Substitutions in an antibody against a ribonuclease P protein

The target is the ribonuclease P protein component from Hahella.

Target sequence: MSTYEFPRSLRLLKPGDFRNVFEQAEYKAGHPALLLLARSNQCNCPRLGLVIAKRNVKLSTGRNRVKRIIRDRFRLQQHQLPPIDIVVIARRPLADIDNAELHQCMVKLLAKLSRQYESNPPDRSSSSTA

Starting antibody Fv, numbered sequentially along each chain: VH: QVQLQESGPGLVKPSETLSLTCTVSGFSRSRAHRHWVRQAPGKGLEWLGVILYSGSTNYNTPFTSRLTISVDTSKNQFSLKLSSVTAADTAVYYCARQKHSSLKHWGQGTLVTVSS VL: EIVLTQSPDFQSVTPKEKVTITCRASQSVSSYLHWYQQKPDQSPKLLIKHASILESGIPSRFSGSGSGTDFTLTINSLEAEDAATYYCQQSFSKDITFGQGTKLEIK

Folding the sequences together gives this model.
């Protein structure tokens, strides 16, 4: 448990960090309830920022619930993540998603970002590079 | 698997520029952080710097004025230039490729001797 | 700069004994602490990543523990081929650093 801490240095806290990801996103993973945008960072650790607007999750208890689950999922998967800055953006269905479904959604979306970062068309014989 | 190989001159004169190249082979692309690390004889490992997938660099503070790390993606290579060398720069130089947060792939290392 | 201090600097050990090496960080590195083995005239080899995750292909006698500032590498039942220098390394800050190393020799 202590090997899966989530200190402030793994969080996007400055507006510039969010803006950099929004304006220059390199990776995307979408779900009806969530959008994940990401960009490689200049650190050696993955970092997480959340945009859970009141217009998408009305109740403060609901916003706290989804933030906790998203942070927990990031914390538990952080060692399988490349050094990317991730912004999780709420969509309206997020308020109605149950805990188990949100956990599974985050597992899949984080894995998708990792695959995109590791993006490796077949070796140099692949037509995708020609 | 990913393999790394350092190449370059083994002897450099003081005040000149040390120049090394790391050739990357295997199924991986240039989308990894790539590092240079050195080890003076009988001493520990010293991190020099990294070039990001984007081409941006981050250098260890003592080396910021002398170190240049660059990439040639068409040759799947990245390079080290260390200017104004002295005997203190004599070391084995390693290139390394990051996976997640750790340095998973290392070259075999190449000894560079700085001697007048 | 995050300084990593290993202990001991050197240890002469008998085969089949349990060996413990420590690494202390000058400030928290969370779980972003990795262990490497380096045999004479060889490059470093990753053993343990993220404090406690065993790298693929590494014998199970190796294990790691700790978080924050205090970390331990354990070799449970030392073998002759484990004679090497061991380094901890943090990747928590942008400027990564290594510990000074711990040399293990076989008696």
């Amino acid at each position: 448990m202590s090997t899966y801490e989530f200190p402030r240095s793994l969080r996007l806290l400055k507006p510039g960090d969010f803006r950099n990801v929004f304006e220059q996103a390199e990776y995307k993973a979408g779900h009806p309830a969530l959008l994940l945008l990401a960009r490689s960072n200049q650190c050696n650790c993955p970092r997480l920022g959340l945009v859970i607007a009141k217009r998408n999750v009305k109740l403060s208890t609901g916003r706290n619930r989804v933030k906790r689950i998203i942070r927990d999922r990031f914390r538990l998967q952080q060692h399988q993540l490349p050094p990317i800055d991730i912004v999780v953006i709420a969509r309206r269905p997020l308020a109605d998603i149950d805990n188990a479904e949100l956990h599974q959604c985050m597992v899949k979306l984080l894995a998708k970002l990792s695959r995109q970062y590791e993006s490796n068309p077949p070796d140099r014989s692949s037509s995708s590079t020609a | 698997q990913v393999q790394l190989q350092e190449s370059g001159p083994g002897l450099v004169k003081p005040s000149e520029t040390l120049s090394l190249t790391c050739t990357v082979s295997g199924f991986s692309r240039s989308r990894a952080h790539r590092h240079w690390v050195r080890q003076a004889p009988g001493k520990g490992l010293e991190w020099l710097g990294v070039i990001l997938y984007s081409g941006s660099t981050n250098y260890n503070t003592p080396f910021t004025s002398r170190l240049t790390i660059s990439v040639d993606t068409s040759k799947n290579q990245f390079s080290l230039k260390l200017s104004s060398v002295t005997a203190a720069d004599t070391a084995v130089y390693y290139c390394a490729r990051q996976k997640h947060s750790s340095l998973k792939h290392w070259g075999q290392g190449t000894l560079v001797t700085v001697s007048s | 700069e995050i300084v990593l201090t290993q202990s001991p600097d050197f240890q002469s050990v008998t085969p089949k004994e349990k060996v413990t090496i420590t690494c202390r960080a000058s400030q928290s590195v969370s779980s972003y602490l990795h262990w490497y083995q380096q045999k004479p005239d060889q490059s470093p080899k990753l053993l343990i990543k993220h404090a406690s995750i065993l790298e693929s292909g590494i014998p199970s006698r190796f294990s790691g523990s700790g978080s924050g500032t205090d970390f331990t590498l354990t070799i449970n039942s030392l073998e002759a081929e484990d004679a090497a220098t061991y380094y901890c390394q943090q990747s928590f800050s942008k400027d990564i650093t290594f510990g000074q190393g711990t040399k293990l020799e076989i008696k």

All structures and outcomes here come from computational prediction, and none is measured in an assay.

1. What do heavy-chain S56D and H100L do together with light-chain I53R and S93G? Result: Predicted binding is stronger. Heavy-chain D56 forms a salt bridge with target R39. In CDR-H3, L100 gives up histidine's hydrogen bond to the target H79 backbone but extends the packing from target Q80 and L81 to P82. Light-chain R53 trades contact with target H79 for a hydrogen bond to target Y4, while light-chain G93 keeps its backbone bond to target N44. No single substitution can be credited, and all four enter the parent sequence, the running best.

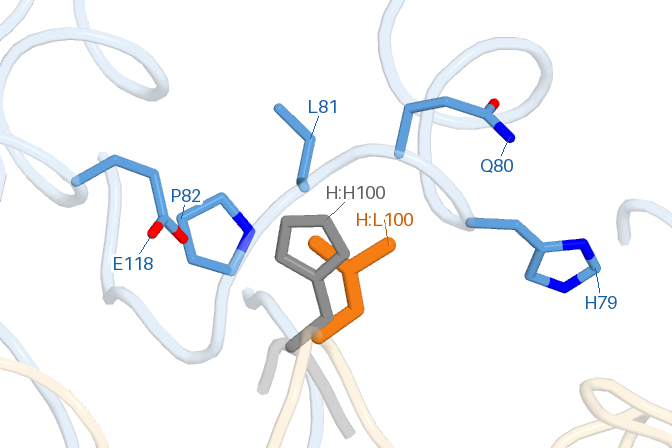
Heavy-chain H100L near target H79 to P82, with the old side chain gray, the new one orange and target residues blue. In every panel, a dashed line is a polar contact in that particular model; the discussion ignores those that don't recur across predictions.

2. How does light-chain I96L, in CDR-L3, fare? Result: The modelled interaction gets weaker. Both side chains rest against target N44, so the local contacts do not explain the difference. Elsewhere, heavy-chain L52 loses touch with target S40 and N41, which may contribute.

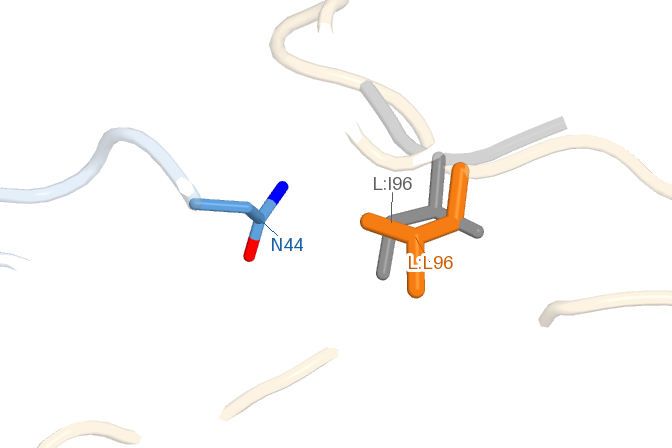
Light-chain I96L beside target N44.

3. What follows from heavy-chain D56F and S101I with light-chain S30R and Y32M? Result: This candidate is expected to be a much weaker binder. It cannot be placed reliably on the target, so its contacts are unknown. In the parent sequence, heavy-chain D56 pairs with target R39, heavy-chain S101 hydrogen-bonds to the target N44 backbone, and light-chain Y32 hydrogen-bonds to target Q78. Losing any of these could matter.

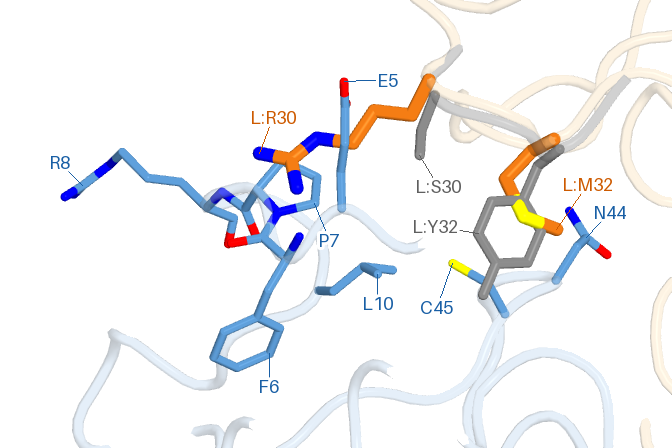
Light-chain Y32M and S30R superimposed on the parent sequence's pose, near target E5, L10 and C45.

4. What is the effect of heavy-chain L52Q, in CDR-H2? Result: The substitution is predicted to be deleterious. Leucine lies against target S40, N41 and Q42, whereas glutamine makes a hydrogen bond to the N41 backbone. In this setting, the bond apparently does not repay the lost packing.

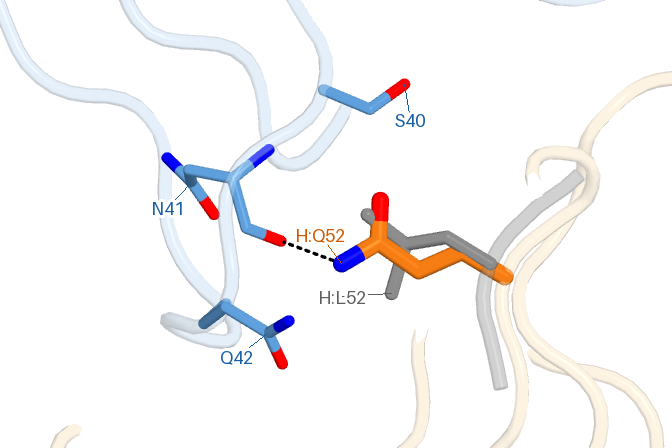
Heavy-chain L52Q beside target S40, N41 and Q42.

5. What happens with light-chain S91L, in CDR-L3? Result: Predicted binding is much weaker. Leucine touches target N44 as serine does, but light-chain I96 loses its contact with N44, and heavy-chain L52 its contact with target S40. The larger side chain may crowd the space around N44.

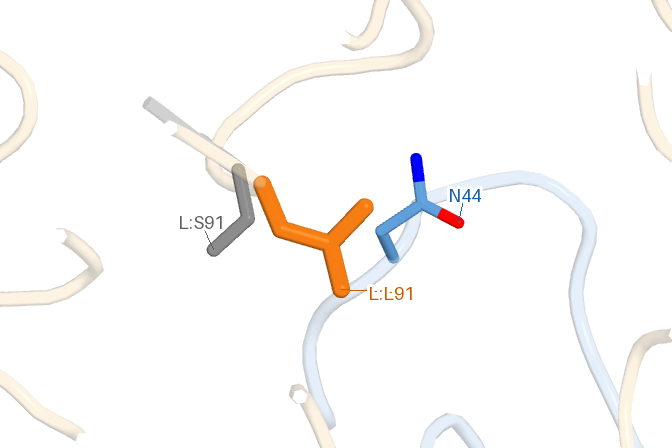
Light-chain S91L beside target N44.

6. How does heavy-chain L100I compare with the parent sequence? Result: It is expected to be a weaker binder. Both isomers sit against target Q80, L81 and P82, so the contacts offer no explanation. Isoleucine branches closer to the backbone and may fit less comfortably.

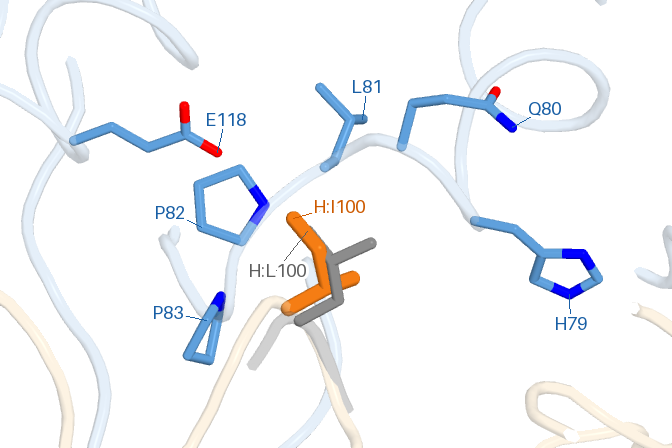
Heavy-chain L100I near target Q80, L81 and P82.

7. What does heavy-chain H33R do in CDR-H1? Result: The modelled interaction gets stronger. Histidine hydrogen-bonds to the target N41 backbone and leans on target P83. Arginine keeps both contacts and adds hydrogen bonds to target S40 and the backbones of target C43 and P83. Its long, donor-rich side chain probably suits the carbonyl oxygens of these loops. Nearby, heavy-chain D56 gains a bond to target Q42, while heavy-chain L52 loses its packing. H33R joins the parent sequence.

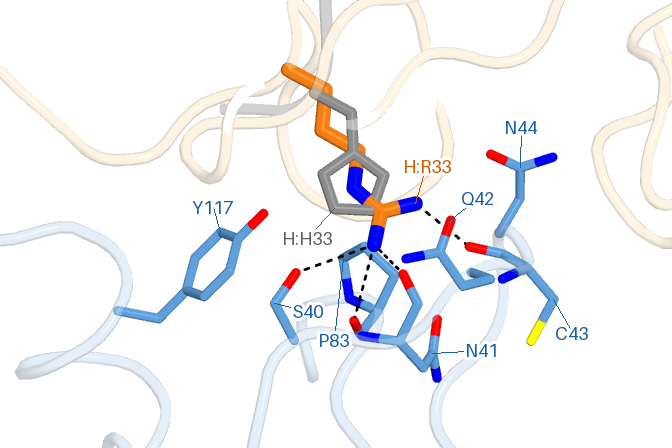
Heavy-chain H33R among target S40, N41, C43 and P83.

8. What comes of heavy-chain R31V, in the same loop? Result: Predicted binding is weaker. Arginine contacts target Y27 and P121, and its backbone hydrogen-bonds to target Y117. Valine retains only P121, probably because it lacks the reach. A new contact between heavy-chain Y53 and target P122 does not appear to compensate.

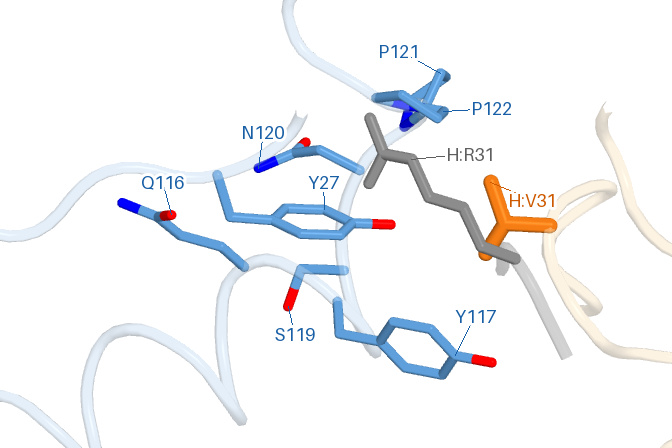
Heavy-chain R31V near target Y27, Y117 and P121.

9. How does light-chain Y32H, in CDR-L1, fare? Result: It is predicted to be strongly deleterious. Tyrosine nestles against target C45, P46 and Q78 and hydrogen-bonds to Q78. The candidate's position on the target is uncertain, but a smaller ring may be unable to supply both the packing and the bond.

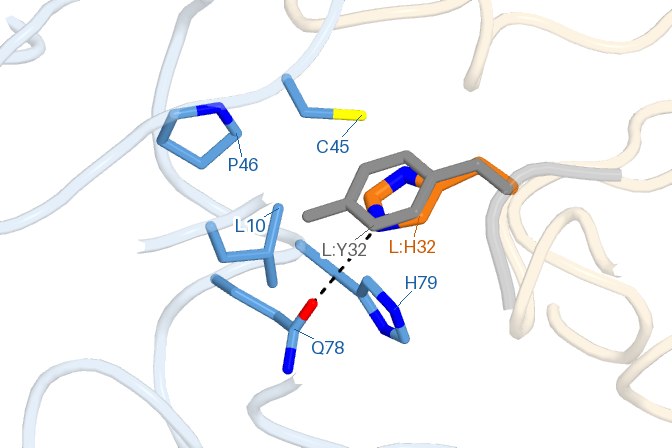
Light-chain Y32H near target C45, P46 and Q78.

10. What about light-chain Y32L? Result: The modelled interaction gets much weaker, again without a dependable structure of the complex. Leucine is hydrophobic but lacks both ring and hydroxyl. Taken with histidine, this suggests that the site favors tyrosine's combination of length, flat surface and polar tip.

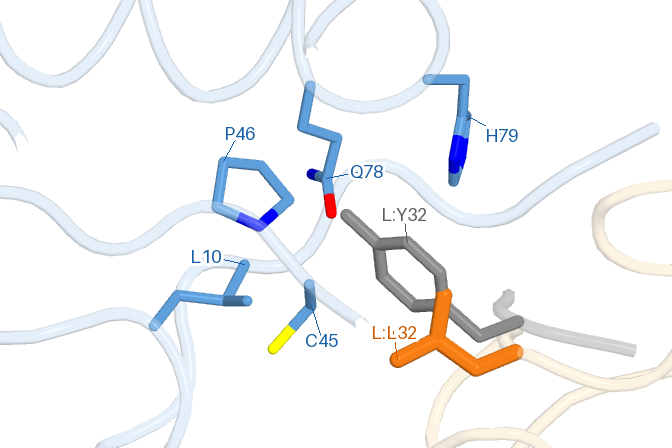
Light-chain Y32L near target C45, P46 and Q78.

11. What do heavy-chain S30G, R31L and R33Y do alongside light-chain S30E? Result: Predicted binding is much weaker. No trustworthy arrangement of the complex emerges. The candidate replaces heavy-chain R33, with its hydrogen-bond network, as well as heavy-chain S30 and R31, which touch target E118 and Y27 respectively. Losing the arginines is a plausible cause, but the substitutions cannot be judged separately.

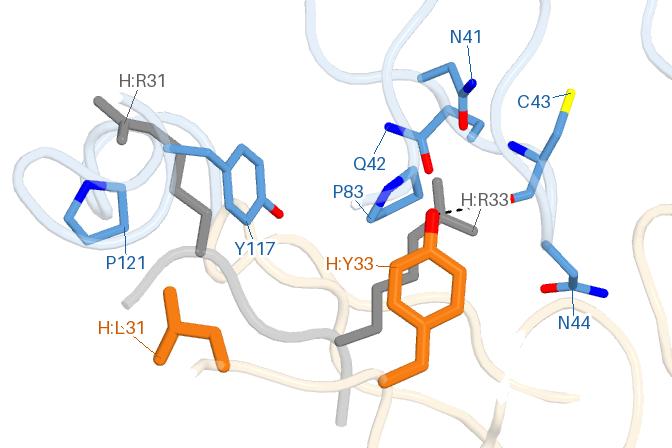
Heavy-chain R33Y and R31L near target N41, C43, P83, Y117 and P121.

12. What does heavy-chain L52Q do in the current parent sequence? Result: The substitution is predicted to be beneficial. Leucine now only grazes target S40, N41 and Q42, whereas glutamine hydrogen-bonds to S40, Q42 and the N41 backbone. Heavy-chain R31 does lose contact with target P121, and heavy-chain S101 its bond to target N44. Only heavy-chain H33R separates this from candidate 4, so the arginine seems to leave less packing to sacrifice and a better setting for glutamine. L52Q is carried forward.

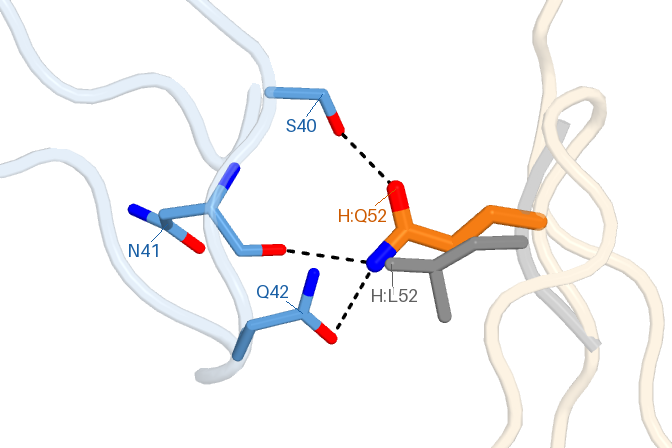
Heavy-chain L52Q with target S40, N41 and Q42.

13. What is the effect of heavy-chain R33I? Result: The candidate is expected to be a much weaker binder. Isoleucine still touches target P83, but its side chain cannot make arginine's hydrogen bonds. Heavy-chain Q52 also loses its bonds to target S40 and Q42, and light-chain K94 its bond to target N44, although heavy-chain S101 regains its own. Arginine therefore seems to support its neighbors too.

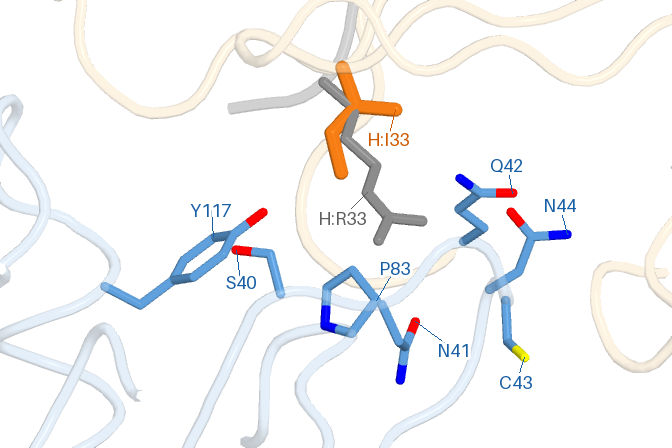
Heavy-chain R33I among target S40, N41, C43 and P83.

14. What happens with heavy-chain D56Y, in CDR-H2? Result: It is predicted to be roughly neutral. Tyrosine lies against target Q42 in place of aspartate's hydrogen bond, and heavy-chain Q52 also loses its bond to that residue. The new packing may offset these losses. The parent sequence keeps aspartate.

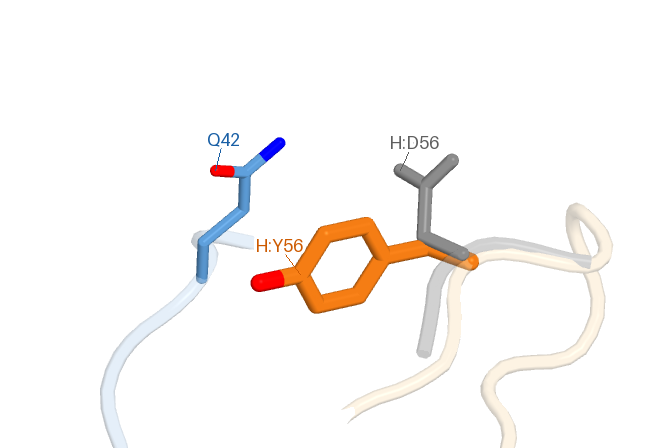
Heavy-chain D56Y beside target Q42.

15. How do heavy-chain Y53I, D56Q and L100Y fare with light-chain G93N? Result: The modelled interaction gets weaker. Heavy-chain I53 lacks tyrosine's contact with target P121, and heavy-chain Q52 loses its bond to target Q42. The other substituted positions keep their contacts with target Q42, Q80 to P82, and N44. Either loss may matter, but no substitution is isolated.

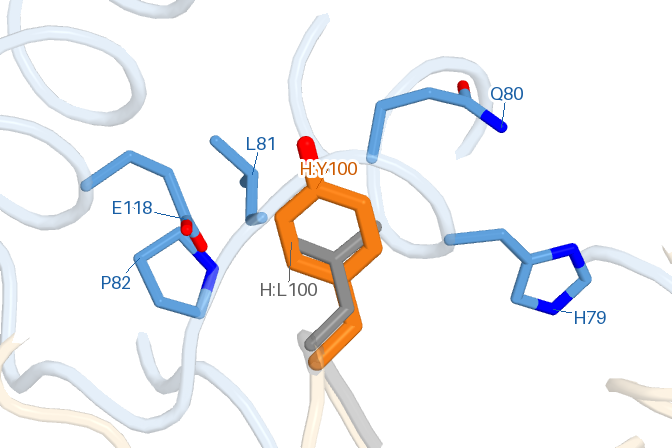
Heavy-chain L100Y near target Q80, L81 and P82.

The best design overall is candidate 12, carrying heavy-chain H33R, L52Q, S56D and H100L with light-chain I53R and S93G. Its interface is modelled with confidence, and its predicted binding is much stronger than that of the starting antibody.

Final sequence: VH: QVQLQESGPGLVKPSETLSLTCTVSGFSRSRARRHWVRQAPGKGLEWLGVIQYSGDTNYNTPFTSRLTISVDTSKNQFSLKLSSVTAADTAVYYCARQKLSSLKHWGQGTLVTVSS VL: EIVLTQSPDFQSVTPKEKVTITCRASQSVSSYLHWYQQKPDQSPKLLIKHASRLESGIPSRFSGSGSGTDFTLTINSLEAEDAATYYCQQSFGKDITFGQGTKLEIK

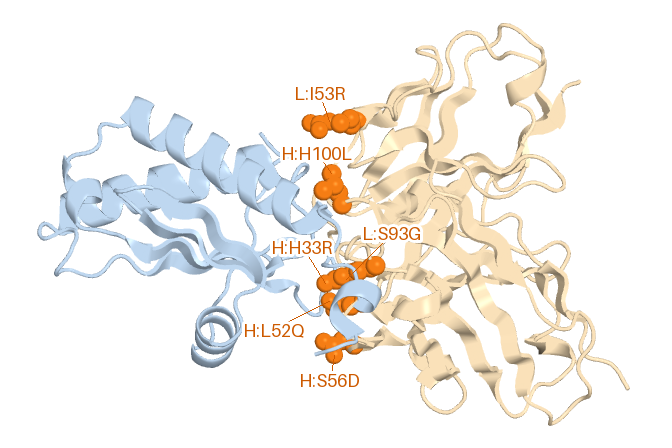
The whole final complex, with the target pale blue, the binder pale orange and side chains that differ from the start as orange spheres.

Against this target, the predictions favor hydrogen-bonding side chains facing target S40 to C43: arginine at heavy-chain 33 and, once that is present, glutamine at heavy-chain 52. They also favor tyrosine at light-chain 32 against target C45, P46 and Q78, a long arginine at heavy-chain 31 reaching target Y27, and leucine over isoleucine at heavy-chain 100 against target Q80 to P82. Heavy-chain 56 is more tolerant, accepting aspartate or tyrosine beside target Q42.

Around target N44, the predictions prefer a small serine at light-chain 91 and isoleucine at light-chain 96 to leucine at either position. The single substitutions they disfavor most are those that add bulk at light-chain 91, replace light-chain Y32 with histidine or leucine, or trade the hydrogen bonds of heavy-chain R33 for packing alone.